# Designing a minibinder against malonyl-[acyl-carrier protein] O-methyltransferase

The surface covered by the binder was formed by the N-terminal helix of the target and by helices and loops much later in its chain. It combined several basic side chains with patches of nonpolar ones. The target was malonyl-[acyl-carrier protein] O-methyltransferase from Rikenellaceae, possibly a single domain of it, and the binder was a helical protein of 93 residues.

Target sequence: MSDKDLLKNRFAANLRSYNSLAVVQERICEELAELIGTHVPGKITRGLEVGTGTGFLTRRLLERYPDAEWTLNDLVEASECFLQPYVGGRKTQCYWGDAESLPAFGRPFDLIATASTVQWFDNLPAFLNRTQEMLAAGGRLALSTFGPDNFEEIRATTGDGLVYYTSAELAGLLKQAGLTIEEQKEYARRLEFGSPTDVLRHIKATGVNAIRKTRWTPRRLTDFETLYRSRFSTSSGTVTLTYHPILIVARK

Starting binder sequence: MSEKLKKILKEMYSVIGMDPSEELVDELIEEVAKKPLSLKEKEELFEKLMVKYFSKRLKELEKRGLSEREKDIYLFQLEEYLDEAKEIFEKAS

All structures and outcomes described here were computed by a structure prediction model, and none was measured in a laboratory.

At the start, binder helix 3 lay against the target's N-terminal residues, helix 4 ran across the site from target Arg10 to Glu225, and helix 1 reached target Arg215 and Pro218. Each step made one or more replacements in the working design, meaning the best design so far, and was compared with it.

Step 1. Glu3Lys/Lys35Glu left predicted binding unchanged. Binder position 3 lay in helix 1 and position 35 in a loop, and neither had a lasting contact with the target before or after. Reversing these charges away from the interface apparently mattered little, and the starting sequence remained the working design.

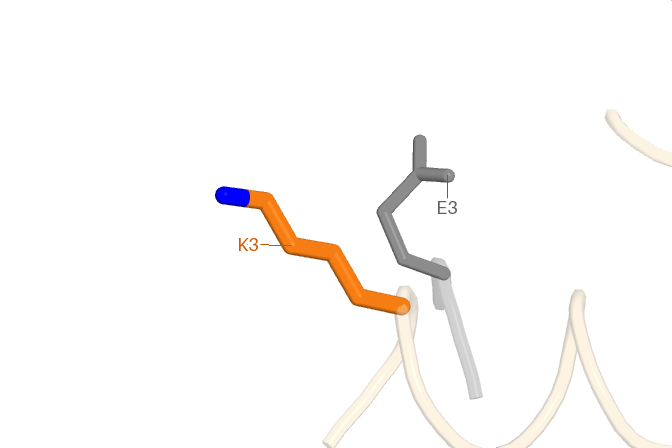
Glu3Lys, with no target residue near enough to draw; in the close-ups, old side chains are gray, new ones orange and target residues blue. These views use one predicted model apiece and draw its polar contacts as dashes; a bond that most other predictions lack is treated as absent in the text.

Step 2. With Ser55Arg, in helix 3, the design ranked about the same. The serine had hydrogen-bonded to target Asp3 and rested against Leu6. The longer arginine formed a salt bridge with Asp3, lay along target Met1, Ser2, Asp3 and Leu6, and hydrogen-bonded to the Met1 backbone. However, binder Glu62 lost its own bond to that backbone, and binder Glu47 lost its salt bridge with target Arg10. Gains and losses may have cancelled, and the serine was kept.

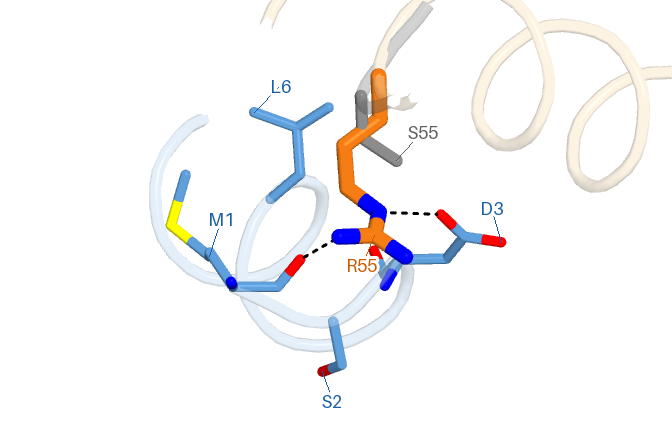
Ser55Arg beside target Met1, Ser2, Asp3 and Leu6.

Step 3. Leu58Gly/Glu62Asp reduced predicted binding and was dropped. In helix 3, Leu58 had only grazed target Leu6, while Glu62 had hydrogen-bonded to the backbone of target Met1. Neither new residue kept a contact, and binder Val51, Ser55 and Ile73 each lost some packing. Aspartate may have been too short to reach, and glycine tends to destabilize helices, but the two effects could not be separated.

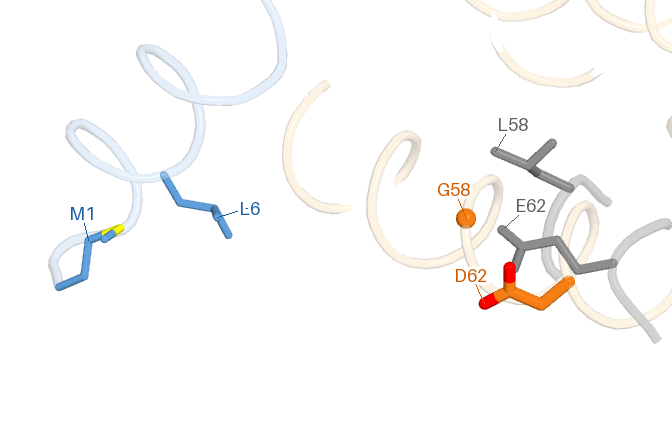
Leu58Gly and Glu62Asp with target Met1 and Leu6.

Step 4. Leu75Arg, in helix 4, made no real difference to computed binding. The leucine had packed against target Leu6, and the arginine preserved that contact while extending to target Met1 and Asn9. Its long aliphatic stem could plausibly stand in for leucine. Small gains elsewhere came with the loss of the salt bridge from binder Glu47 to target Arg10, and the working design stayed as it was.

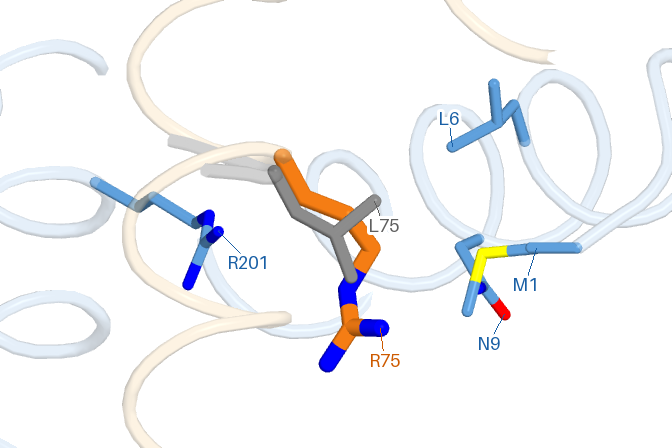
Leu75Arg among target Met1, Leu6, Asn9 and Arg201.

Step 5. Val15Asp/Glu84Arg improved predicted binding. In helix 1, Val15 had packed against target Pro218; the aspartate retained that contact and added a salt bridge with target Arg215. In helix 4, Glu84 had been paired with the same Arg215, which the new arginine only brushed. Binder Glu11 kept its salt bridge to Arg215 and now packed against it too. Gathering the acidic partners on helix 1 may have suited this arginine, although neither replacement was tested alone. Both entered the working design.

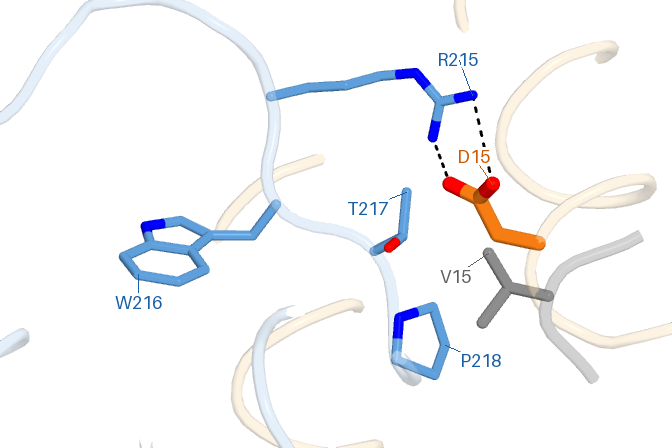
Val15Asp next to target Arg215, Trp216, Thr217 and Pro218.

Step 6. The design with Leu49Thr/Val51Arg ranked lower and was set aside. Both positions lay in helix 3, but 49 had no steady contact with the target in either form. Val51 had nestled against target Asp3, Leu6 and Leu7. The arginine gave up this packing and brought a positive charge close to target Arg10, which lost its contacts with binder Leu82 and Asp83. Repulsion was a likely cause, though an effect of Thr49 on the binder's fold could not be excluded.

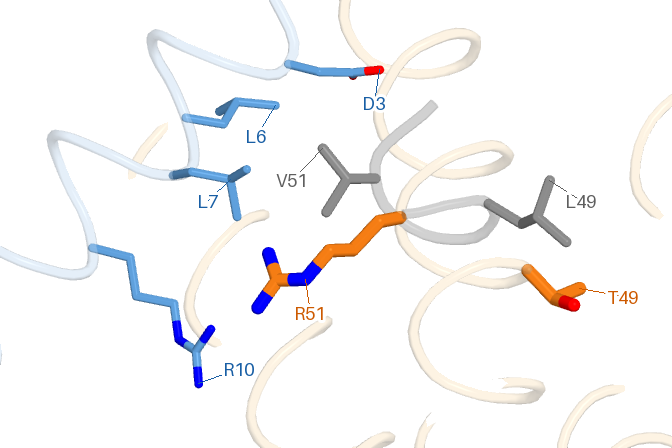
Leu49Thr and Val51Arg with target Asp3, Leu6, Leu7 and Arg10.

Step 7. Predicted binding was much weaker with Asp15Glu/Ile73Thr, so neither was kept. Despite carrying the same charge, Glu15 in helix 1 held neither target Arg215 nor Pro218, and binder Glu11 also let go of Arg215. In helix 4, Ile73 had covered target Pro218, Leu221 and Thr222, whereas the smaller, more polar threonine reached only Leu221. Either the detachment of helix 1 or the thinner nonpolar packing could have been responsible.

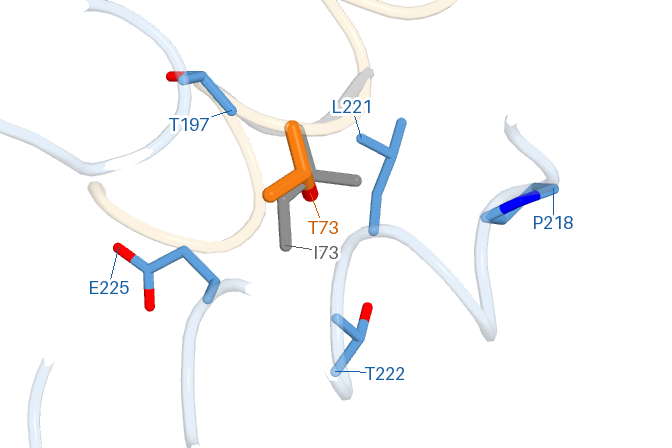
Ile73Thr facing target Thr197, Pro218, Leu221, Thr222 and Glu225.

Step 8. Arg69Ala/Glu79Asp, both in helix 4, was disfavored by the calculation. In the working design, Arg69 formed a salt bridge with target Glu225 and a hydrogen bond with Thr226, despite the nearby positive charge of target Arg229. Alanine made no contact. Glu79 had been paired with target Arg201, but the shorter aspartate turned to target Arg10 and Asn14. Binder Asp72 also lost its hydrogen bond to target Thr197. The new contacts apparently did not make up for the old, and the pair was discarded.

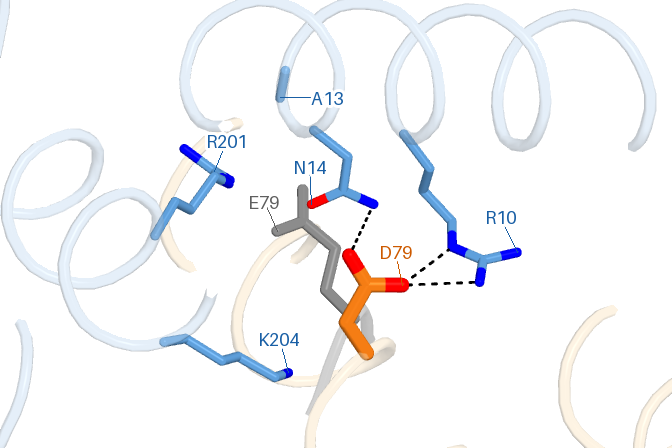
Glu79Asp with target Arg10, Ala13, Asn14, Arg201 and Lys204.

Step 9. With Glu11Asn/Asp72Arg, computed binding went down sharply. Glu11 in helix 1 had formed a salt bridge with target Arg215. Asp72 in helix 4 had formed another with target Arg201, along with hydrogen bonds to target Ser195 and Thr197. The model could no longer place the binder reliably, so new contacts could not be read. Removing one acid and turning another into a base probably suited this basic surface poorly. The working design was retained.

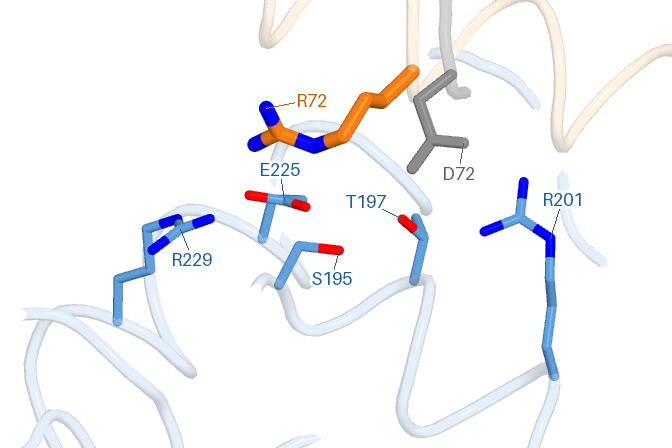
Asp72Arg near target Ser195, Thr197, Arg201, Glu225 and Arg229.

Step 10. Phe76Asp/Gln77Phe ranked far lower and was not adopted. In the middle of helix 4, Phe76 had filled a site lined by target Thr197, Leu200, Arg201, Trp216 and Leu221. Gln77 had hydrogen-bonded to the backbone of target Trp216 and Thr217 and lain against Thr217, Pro218 and Leu221. No dependable arrangement of the complex remained. Placing a charge in the largely nonpolar site would be expected to cost a great deal, but a bulky ring at 77 may also have contributed.

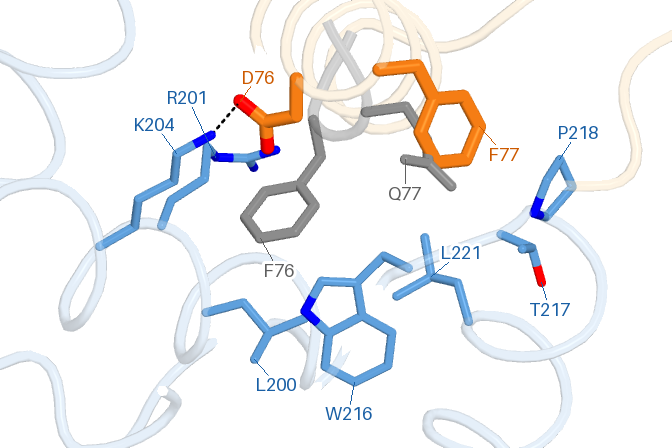
Phe76Asp and Gln77Phe with target Leu200, Arg201, Lys204, Trp216, Thr217, Pro218 and Leu221.

Step 11. Leu82Lys greatly reduced predicted binding. This helix 4 leucine had packed against target Arg10, and with lysine the binder's position became uncertain. An arginine offers a nonpolar stem as well as a charged tip, so leucine can lie alongside it, whereas lysine probably introduced repulsion. The leucine stayed.

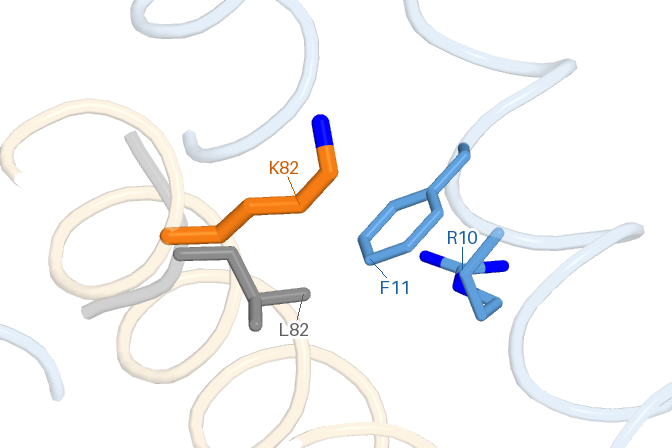
Leu82Lys beside target Arg10 and Phe11.

Step 12. The calculation strongly disfavored Asp83Gly. From helix 4, Asp83 had formed salt bridges with both target Arg10 and Lys204, linking two regions far apart in the target's sequence. With glycine, the model found no convincing way to dock the binder. Loss of this well-placed charge was the likely reason, perhaps compounded by a less stable helix, and Asp83 was kept.

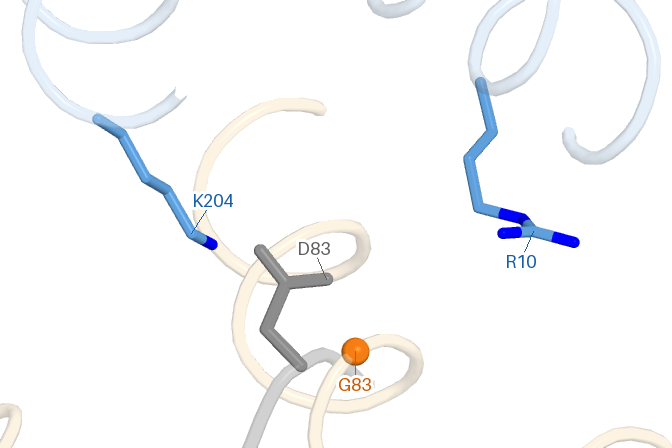
Asp83Gly with target Arg10 and Lys204.

Step 13. Computed binding fell steeply with Glu79Thr/Asp83Glu, both in helix 4, and the pair was rejected. Threonine removed the charge that had paired with target Arg201. Glutamate preserved the charge that had served target Arg10 and Lys204, but on a longer side chain. The predicted complex was again too uncertain to show contacts. Keeping an acid at 83 was therefore not enough in this pair, although its extra length was not necessarily at fault.

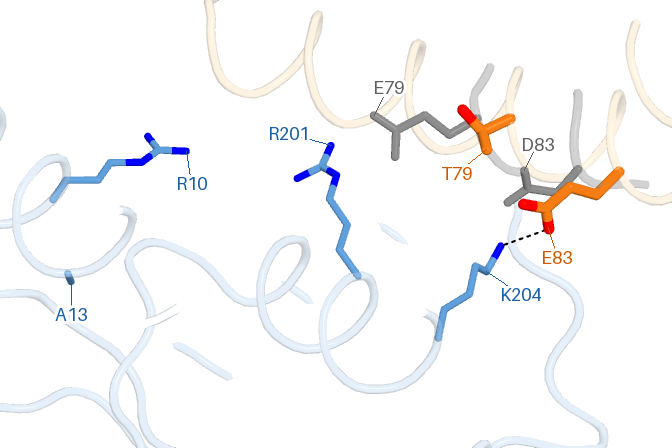
Glu79Thr and Asp83Glu among target Arg10, Ala13, Arg201 and Lys204.

Step 14. Arg69Lys gave weaker predicted binding. The lysine still lay against target Glu225, but it formed neither the salt bridge with that residue nor the hydrogen bond to target Thr226. Together with the alanine of step 8, this suggested that helix 4 benefited from the reach and hydrogen-bonding geometry of the guanidinium group, beyond its positive charge. Arginine remained in place.

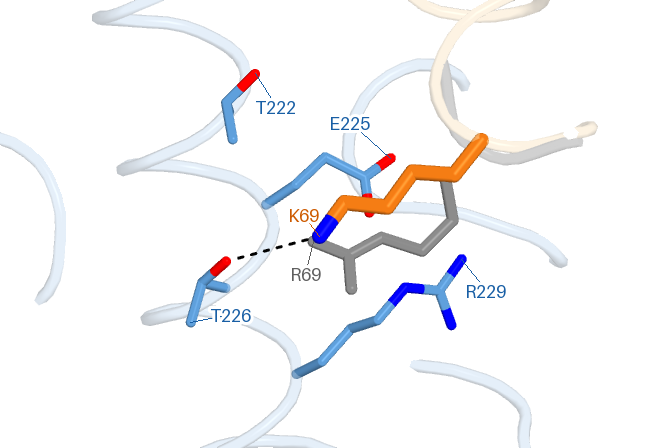
Arg69Lys facing target Thr222, Glu225, Thr226 and Arg229.

Step 15. The Asp72His design ranked far lower and was not carried forward. The helix 4 aspartate's hydrogen bonds to target Ser195 and Thr197 and its salt bridge with Arg201 gave way to a marginal contact with Arg201. Binder Glu62 also lost its bond to target Met1. Histidine is larger and mostly neutral, so this result, like the arginine of step 9, pointed to a need for a compact acid.

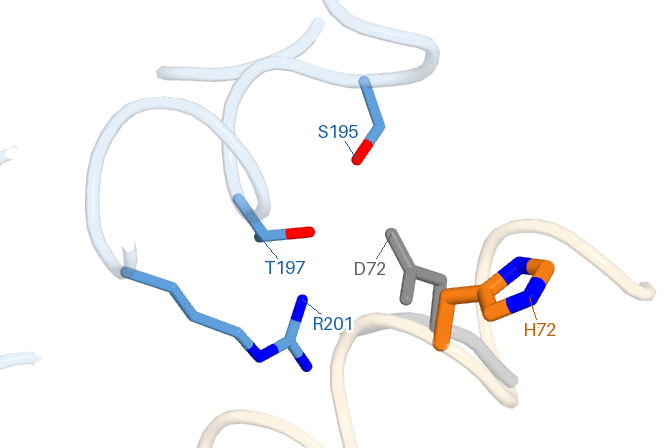
Asp72His with target Ser195, Thr197 and Arg201.

Step 16. Leu78Phe made predicted binding much weaker. Both side chains packed against target Leu6 from helix 4, so the local contacts did not explain the result. Farther away, binder Glu11 lost its hold on target Arg215 and binder Asp15 its packing against target Pro218. The larger ring may have shifted the binder's helices, but that was only a conjecture. Leu78 was retained.

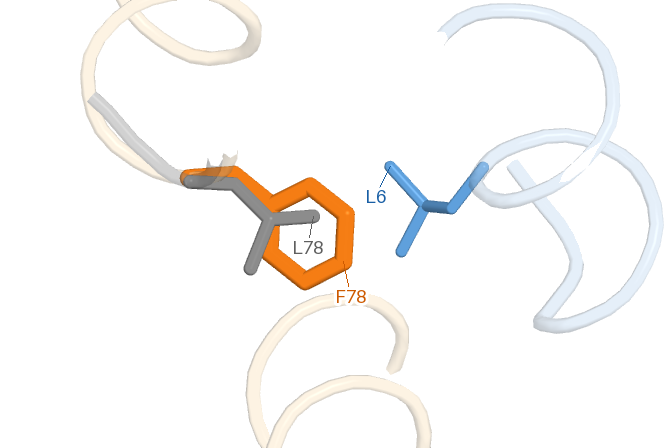
Leu78Phe next to target Leu6.

Step 17. Predicted binding was stronger with Gln77Leu. The helix 4 glutamine's hydrogen bonds to the target backbone disappeared, and the leucine packed against target Trp216, Thr217, Pro218 and Leu221. Neighboring binder Ile73 exchanged its contact with target Pro218 for one with Glu225, and binder Lys59 came to rest on target Met1. Nonpolar packing here seemed to be worth more than the hydrogen bonds, so the phenylalanine in step 10 had probably not failed simply for being nonpolar. Leu77 entered the working design.

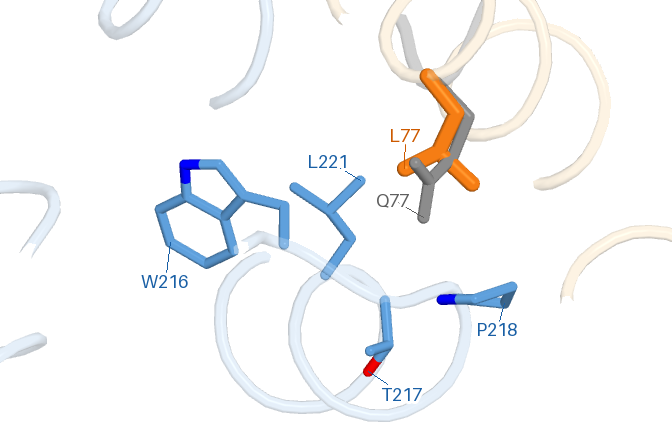
Gln77Leu against target Trp216, Thr217, Pro218 and Leu221.

The best design overall was the one from step 17, carrying Val15Asp/Gln77Leu/Glu84Arg. It ranked far higher than the start, and its interface was predicted with confidence.

Final binder sequence: MSEKLKKILKEMYSDIGMDPSEELVDELIEEVAKKPLSLKEKEELFEKLMVKYFSKRLKELEKRGLSEREKDIYLFLLEEYLDRAKEIFEKAS

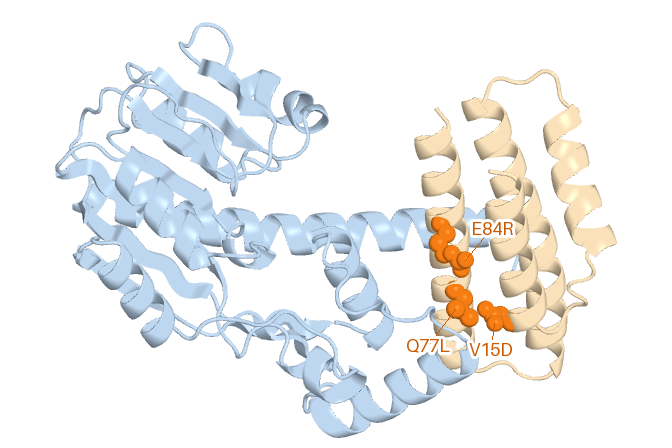
The whole final complex, with the target in pale blue, the binder in pale orange and side chains that differ from the start as orange spheres.

Against this target, the predictions favored a nonpolar center on binder helix 4, surrounded by carefully placed charges. Phe76, Leu77 and Ile73 formed that center, over the target patch containing Leu200, Trp216, Pro218 and Leu221. Binder Val51 and Leu78 covered target Leu6, and binder Leu82 lay along target Arg10. Around them, the calculation preferred binder acids facing target bases: Asp72 and Glu79 at Arg201, Asp83 at Arg10 and Lys204, and Glu11 and Asp15 at Arg215. Target Glu225 and Thr226 were best served by arginine at binder position 69. The clearest single-replacement evidence concerned positions 69, 72, 77, 78, 82 and 83, while the other preferences rested on paired replacements.

Arginine was tolerated at binder positions 55 and 75, without predicted gain. The predictions argued against positive charge near target Arg10 or Arg201, against small polar residues in the nonpolar center, and against an aromatic ring at binder position 78. They also discouraged treating similar residues as interchangeable, since lysine did not substitute for Arg69 and every design that exchanged aspartate and glutamate at the interface ranked lower, though always alongside another replacement.